Student: The target is a MORN repeat protein from Chitinophagaceae, and the sequence here may be just one domain of it. The binder is a 71-residue minibinder.

Target: MKIKHAYAKLLFRLFIILAIPFAGHAQKTKTANQPVYGKYGCTASRFSGGQIEYTPKGSFVIKANGTYTYYGFKEPSNGKFTVDKDGNLLFTGGYFNGGKAEKIDRPNKFFLTAPGISEHRWTCGLVN

Starting binder: EIRLISMDEDKAKFEVPEDWELLEDGKVSKDEDGNYVYEIEYNGKPKTLRFRNEKGEEFVIRIGEPPEPEQ

Computed backbone of the complex, before any changes:
């Protein structure tokens, strides 16, 4: 009689089979309004001498737990954010307090405004 | 035609059409996706990156100095 511990071998086989379902064969999920979490590098731009100039303004990191950190001063500035139904980020606390990163029609990019930002807006894009 | 993909405190990354030519020497490389990567230098001067398209037209991007930290 073979009462088995054979499910261990089955798990190895299932593990290999599950490695490559083509994601393209899965239903295209409706675009989630959640951002890609990670590091976003920010610039201000201005027109100077008939040319565009991009000035680095540091970076911020957003995490799925609703926290962000801005790395543009001597010490990091921490706060929180929420994601609205259009995928925009609404910041509370920290350097961006009361600010908004508006999702634009380009992947992983935002126009960022906040009371502490002196430029009209920053453009922030996913790094890495 | 030239698009800024991202720029943090260390690097600027640009999408540039493949048939465009970088005219600048030096500190620009390509990543695995074929994008141009400039490592930002903090030497007191803005950096100018010059490109030429297939028609011989020149395009210029300037990278300004990051703001100094508050005292």
């Amino acid at each position: 009689m073979k009462i088995k511990h054979a499910y261990a071998k089955l798990l190895f086989r299932l593990f290999i089979i599950l490695a490559i379902p083509f994601a393209g064969h899965a239903q295209k999920t409706k675009t989630a309004n959640q951002p890609v979490y990670g590091k976003y590098g920010c610039t201000a731009s201005r027109f100077s001498g008939g040319q565009i100039e991009y000035t680095p303004k540091g970076s911020f990191v957003i995490k799925a737990n609703g926290t962000y950190t801005y790395y543009g001063f001597k010490e990091p500035s921490n706060g929180k954010f929420t994601v609205d139904k259009d995928g925009n980020l609404l910041f509370t606390g920290g350097y961006f307090n009361g600010g908004k990163a508006e999702k634009i029609d380009r992947p992983n990019k935002f126009f960022l405004t906040a009371p502490g930002i002196s430029e009209h807006r920053w453009t922030c894009g996913l790094v890495n | 035609e030239i698009r800024l993909i991202s720029m943090d405190e260390d690097k600027a990354k640009f999408e540039v059409p493949e048939d465009w030519e970088l005219l600048e020497d030096g500190k620009v490389s390509k990543d695995e996706d074929g994008n141009y990567v400039y490592e930002i230098e903090y030497n007191g001067k803005p950096k100018t990156l010059r490109f030429r398209n297939e028609k011989g037209e020149e395009f210029v991007i300037r990278i300004g100095e990051p703001p100094e930290p508050e005292q």

What does the site look like, and how are the swaps judged?

Tutor: The site is mostly strand. The target's Y54 and P56 form a greasy patch beside C42 and T43. K39, K57, R106 and K109 bring positive charge, E53 and E119 negative, and F73 and Y95 sit in loops nearby. The binder lays its first and seventh strands here. Everything we discuss is computed, not measured: the complexes are predicted structures, and effects on binding are inferred from how their interfaces score. Whether any design really binds is unknown.

Student: Start with M7S plus P67K. What is the expected effect on binding?

Tutor: M7, on the first strand, packs on the target's T43, Y54 and P56 and pairs backbone to backbone with C42. P67, in a loop near the end, only grazes P56 and K57. The pair is expected to diminish binding, so the starting design stays the best design so far. K67 does gain a backbone bond with P56 and packs on T55, but S7 makes only faint contacts. Serine is probably too small and polar to replace methionine on that patch.

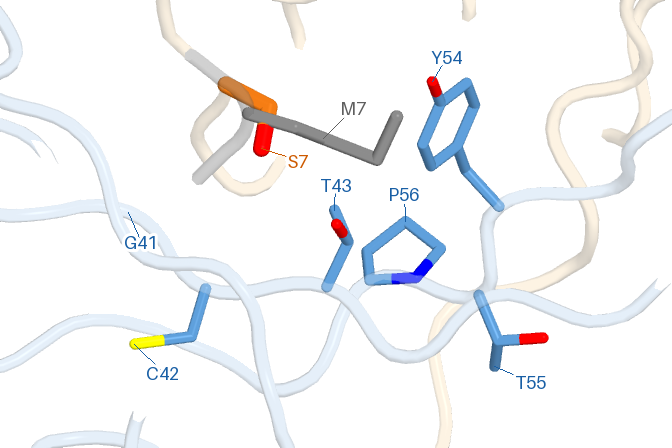
Close-up of M7S with the target's G41, C42, T43, Y54, T55 and P56; the old side chain is gray, the new one orange and the target blue. These views use one predicted model apiece and draw its polar contacts as dashes; only those that persist from model to model count as bonds in the text.

Student: Next, R3D with M7R. Should this mutant bind worse than the best design so far?

Tutor: R3, at the start of the first strand, sits near the target's R106, like charge facing like. M7 has the greasy contacts we just covered. Yes, the prediction is much worse, and the swaps are dropped. The model finds no dependable placement, so there are no new contacts to read. One plausible reason is that R7 puts a charge where the patch offers grease, though the two swaps can't be separated.

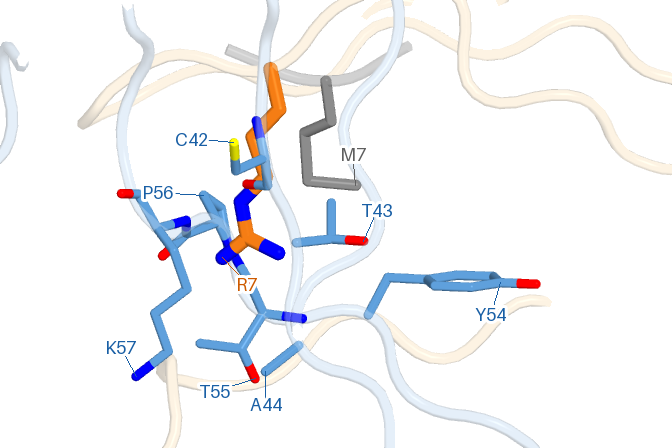
Close-up of M7R, laid onto the earlier design's pose, with the target's C42, T43, A44, Y54, T55, P56 and K57.

Student: And D8R with R62E? Does that undermine what the best design so far already does well?

Tutor: D8, in the loop after the first strand, forms a salt bridge with the target's K39 and packs on V127. R62, on the seventh strand, pairs through its backbone with I52 and Y54, and its side chain bridges to E53. Yes, the pair is predicted to undermine binding badly, and it isn't kept. No trustworthy pose emerges. Both swaps reverse a charge that had an opposite partner, which likely turns attraction into repulsion.

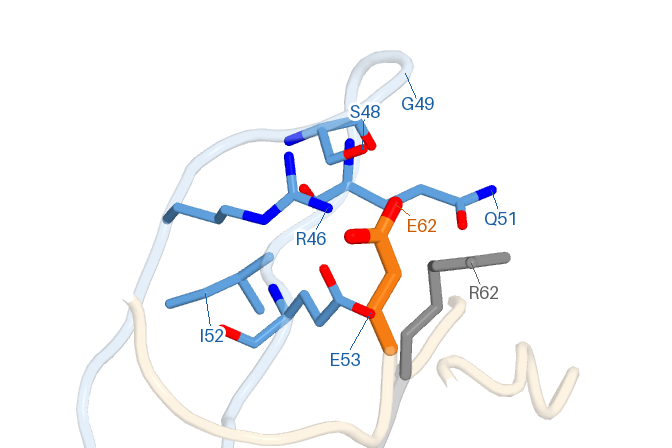
Close-up of R62E, laid onto the earlier design's pose, with the target's R46, S48, G49, Q51, I52 and E53.

Student: Explain how L4K with E9P changes binding.

Tutor: L4, on the first strand, packs on the target's Y54, and its backbone bonds to K109. E9, in the loop, bridges to K39 and hydrogen-bonds to S59. In the prediction, the pair erodes binding severely, so it goes no further. The modelled complex is too uncertain to show what replaces those contacts. Proline can't carry E9's charge, and K4 adds positive charge near K109; either could contribute.

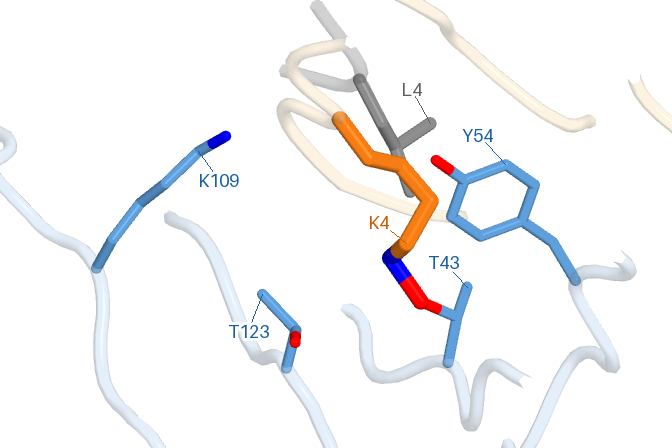
Close-up of L4K with the target's T43, Y54, K109 and T123.

Student: How does M7E, together with P46A, alter the interaction?

Tutor: M7 is the residue on the Y54 and P56 patch, while P46, in a loop, has only slight contact with the target's E53. The interaction is predicted to be greatly diminished, and the best design so far is unchanged. Again, the pose can't be relied on. A negative charge probably suits that greasy patch poorly, and P46 had little contact to lose.

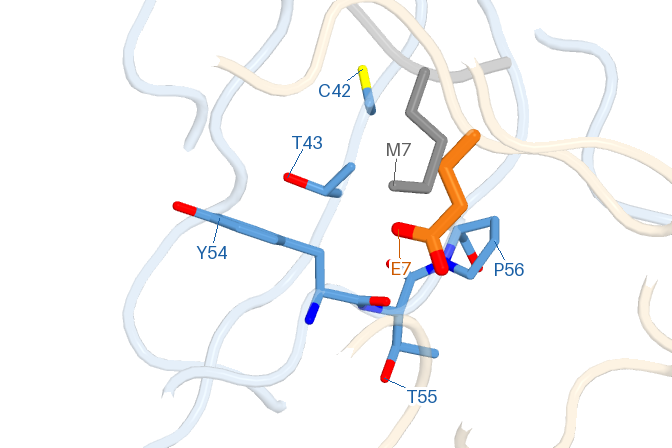
Close-up of M7E, laid onto the earlier design's pose, with the target's C42, T43, Y54, T55 and P56.

Student: Position 7 again, now an aromatic: M7Y with I5W. What effect is expected?

Tutor: M7 holds the same contacts as before, and I5, also on the first strand, lightly touches the target's K109 and G125. The pair is expected to diminish binding strongly, so neither swap is carried forward. The prediction offers no firm placement for either ring. Both new side chains are much larger than the old ones, so crowding is a fair guess.

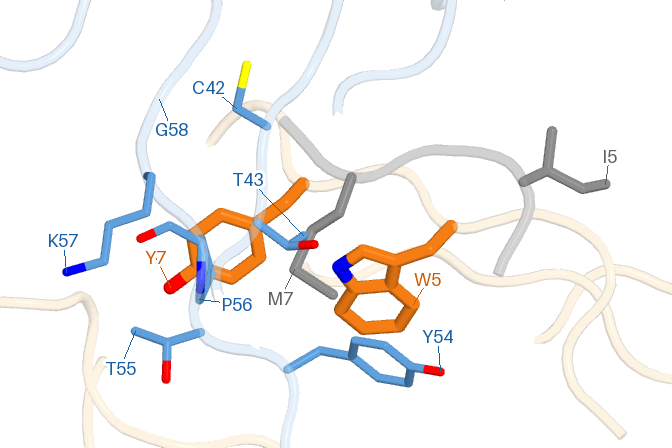
Close-up of M7Y and I5W, laid onto the earlier design's pose, with the target's C42, T43, Y54, T55, P56, K57 and G58.

Student: Then E9Y with G26P. Should this one bind worse than the best design so far?

Tutor: E9 bridges to the target's K39 and hydrogen-bonds to S59; G26, in a loop, has no steady contact with the target. Yes, it is predicted to be worse, though not drastically, and it is set aside. Y9 now packs on F73, and the binder's Y42 reaches P56, but the bonds to K39 and S59 are gone. Tyrosine has no charge to offer K39, which probably costs more than the new ring contact returns.

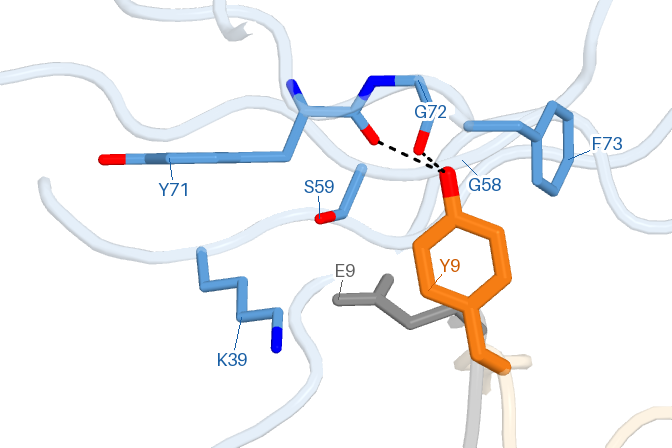
Close-up of E9Y with the target's K39, G58, S59, Y71, G72 and F73.

Student: R62E now comes by itself. Does it undermine what the best design so far does well?

Tutor: R62 bridges to the target's E53, packs on Q51 and pairs with the strand at I52 and Y54. Yes, the swap alone is predicted to undermine binding badly, and R62 stays. No reliable pose is left to inspect. Glutamate would face E53 with like charge, the likeliest trouble. This also means R62E could account for the earlier D8R mutant, whose own effect stays unknown.

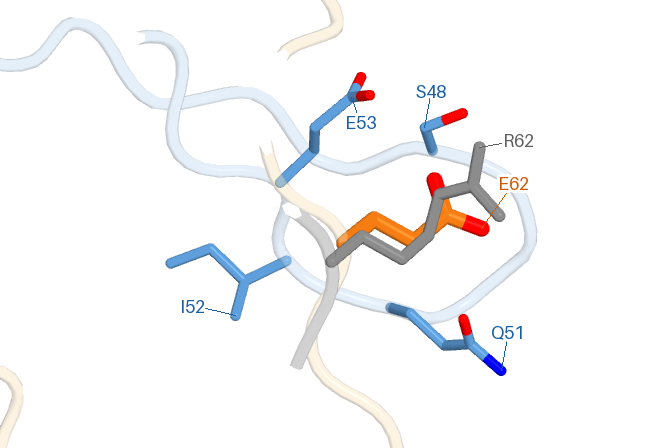
Close-up of R62E, laid onto the earlier design's pose, with the target's S48, Q51, I52 and E53.

Student: How does R3Q change binding?

Tutor: R3 sits close to the target's R106, positive near positive. The prediction is that R3Q boosts binding, and it becomes the best design so far. Q3 hydrogen-bonds to R106, and the binder's E15 now forms a salt bridge with that same arginine. Since this swap came alone, the gain belongs to it, probably because a neutral, polar side chain relieves the repulsion.

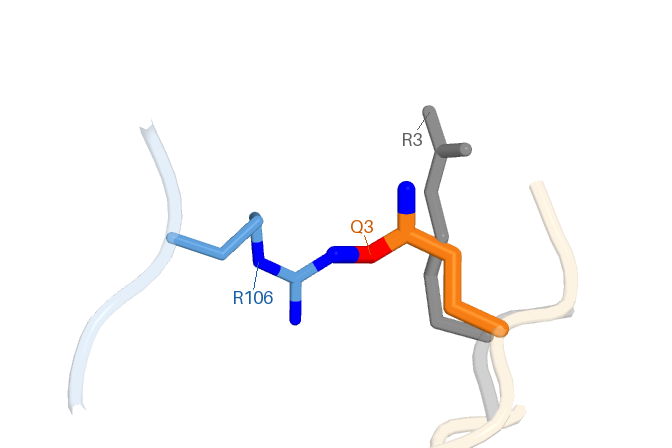
Close-up of R3Q with the target's R106.

Student: Building on R3Q, how do V60I and P67E alter the interaction?

Tutor: V60, on the seventh strand, packs on the target's Q51 and pairs with I52. P67 now packs on K57 and F73. The interaction is predicted to be essentially unaltered, so the R3Q design remains the best. E67 bridges to K57 and bonds through its backbone with P56, while D8 loses its bridge to K39 and M7 its backbone bond with C42. Gains and losses may simply offset each other.

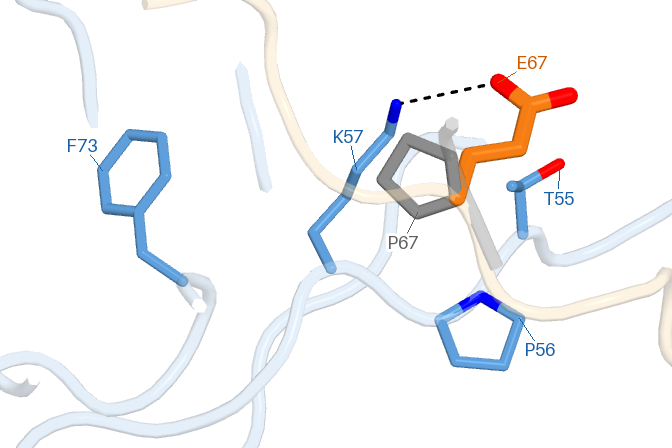
Close-up of P67E with the target's T55, P56, K57 and F73.

Student: P67E returns, this time with G64K. What is the expected effect?

Tutor: G64, in the loop after the seventh strand, makes only a backbone pairing with the target's Y54; P67 packs on K57 and F73. The pair is expected to enhance binding, and both swaps are carried forward. K64 keeps the backbone pairing and adds a salt bridge with E53, E67 bridges to K57, and the binder's E68 reaches F73 and K74. Matching opposite charges is the likely benefit. P67E made no clear difference beside V60I, which hints at G64K, but neither swap is isolated.

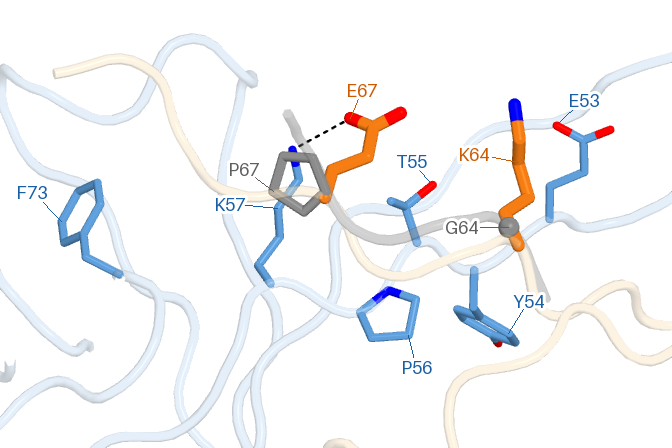
Close-up of G64K and P67E with the target's E53, Y54, T55, P56, K57 and F73.

Student: On that design, M7W with E15Q. Should it bind worse than the best design so far?

Tutor: M7 still packs on the target's T43, Y54 and P56, though its backbone bond with C42 is gone. E15, on the second strand, no longer has a steady contact. Yes, it is predicted to be much worse, and it is not adopted. W7 packs on G41, P56 and G58 instead, losing T43 and Y54, and E9 loses its bridge to K39. Tryptophan is probably too bulky for the space methionine filled.

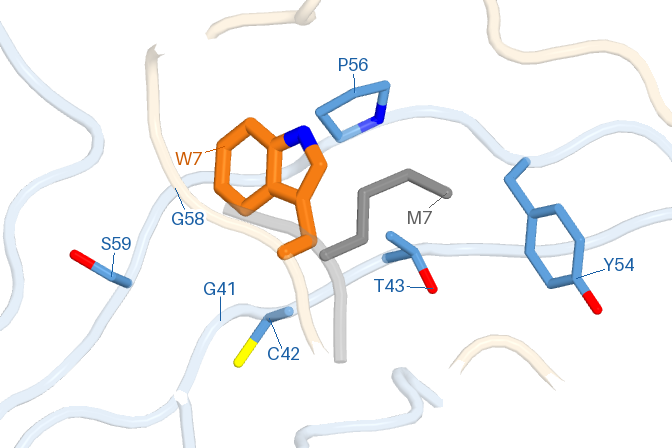
Close-up of M7W with the target's G41, C42, T43, Y54, P56, G58 and S59.

Student: What about M7I with E21T? Does it undermine the existing strengths?

Tutor: M7 packs on T43, Y54 and P56 of the target, and E21, on the third strand, touches nothing steadily. No, it is predicted to build on them, and both swaps are kept in the new best design so far. I7 packs on the same three residues, and E67 now also packs on K57. Isoleucine is greasy and of similar size, so it plausibly fits the patch. The contacts don't show where the gain comes from, and the swaps came together.

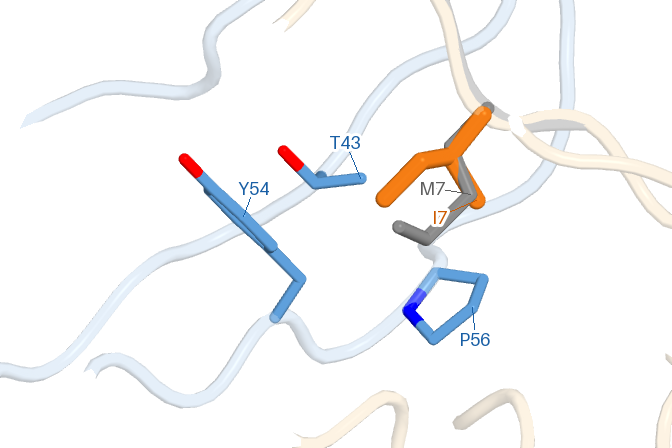
Close-up of M7I with the target's T43, Y54 and P56.

Student: Explain briefly how V60S with K64L changes binding.

Tutor: V60 packs on the target's Q51 and pairs with I52. K64 packs on E53 and pairs with Y54, but lies near R46, a like charge. The prediction is that the pair leaves binding about as it is, so the best design so far stands. S60 makes only light contact, while L64 keeps both the packing on E53 and the backbone pairing. That retained contact may explain why losing the lysine's charge costs little here.

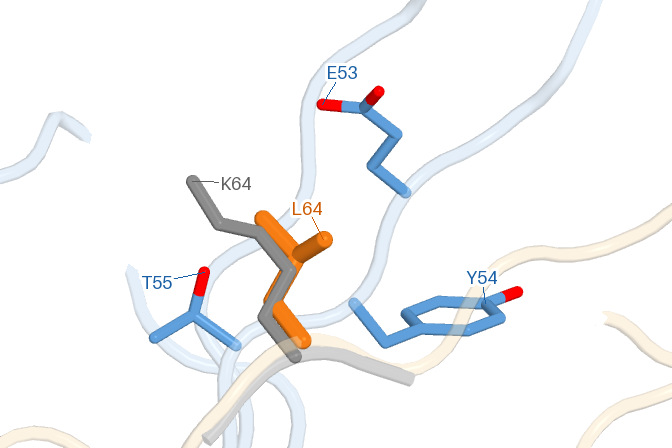
Close-up of K64L with the target's E53, Y54 and T55.

Student: And E9I with F59V: how is the interaction altered?

Tutor: E9 holds the target's K39 by a salt bridge and S59 by a hydrogen bond; F59, on the seventh strand, just brushes G50. The interaction is predicted to be greatly diminished, and both swaps are discarded. Neither new residue has a steady contact, and I7 loses its packing on Y54. Isoleucine can't replace glutamate's charge, the probable main loss, though F59V may share the blame.

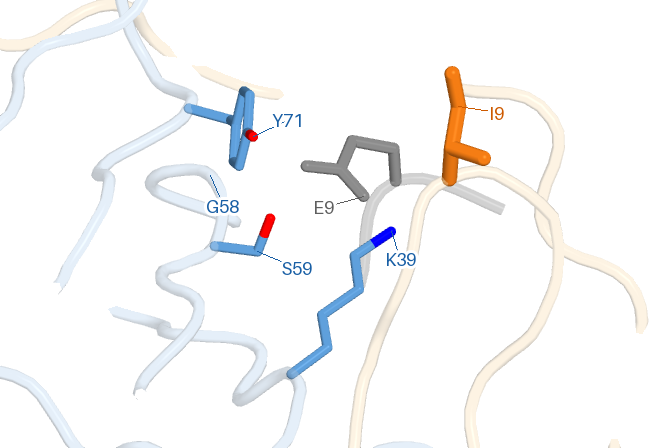
Close-up of E9I with the target's K39, G58, S59 and Y71.

Student: Now I7M alone, putting methionine back. What effect is expected?

Tutor: I7 packs on the target's T43, Y54 and P56. The swap is expected to have no real effect, so isoleucine stays. M7 packs on the same three residues; both side chains are greasy and similar in size. That suggests the earlier gain with M7I and E21T can't be confidently credited to M7I.

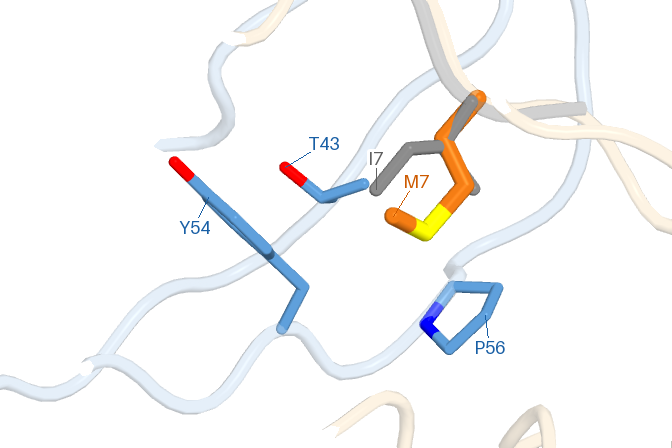
Close-up of I7M with the target's T43, Y54 and P56.

Student: Which design comes out best overall?

Tutor: The one carrying R3Q, G64K, P67E, M7I and E21T, predicted to be far better than the start.

Final binder: EIQLISIDEDKAKFEVPEDWTLLEDGKVSKDEDGNYVYEIEYNGKPKTLRFRNEKGEEFVIRIKEPEEPEQ

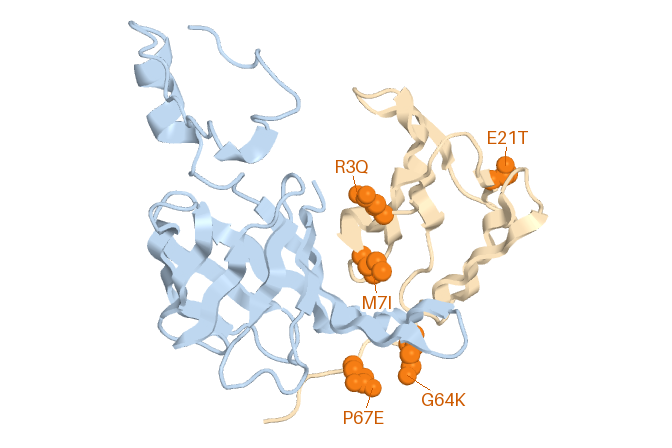
The whole final complex, with the target pale blue, the binder pale orange and the side chains that differ from the start shown as orange spheres.

Student: So what does this target want from a binder?

Tutor: The predictions favor a greasy, medium-sized side chain at position 7, against the target's T43, Y54 and P56. Isoleucine and methionine do equally well; serine, arginine, glutamate, tyrosine and tryptophan all fared worse, though each came with another swap. L4 also packs on Y54, and replacing it with lysine, alongside E9P, went badly.

Position 62 has the clearest verdict: keep arginine opposite the target's E53, because glutamate alone was ruinous in the prediction. At position 9, glutamate suits K39 and S59; proline, tyrosine and isoleucine all did worse, always in company. D8 also bridges to K39, but its own importance is untested.

Near R106, neutral glutamine at position 3 is favored over arginine. At the far end, lysine at 64 by E53 and glutamate at 67 by K57 helped as a pair, though leucine at 64, tried with V60S, held level, so that charge may not be essential. Position 60 looks forgiving, again judged only from paired swaps.

What to avoid, then, is charge or excess bulk on the Y54 and P56 patch, like charge facing E53 or R106, and giving up the negative partner for K39.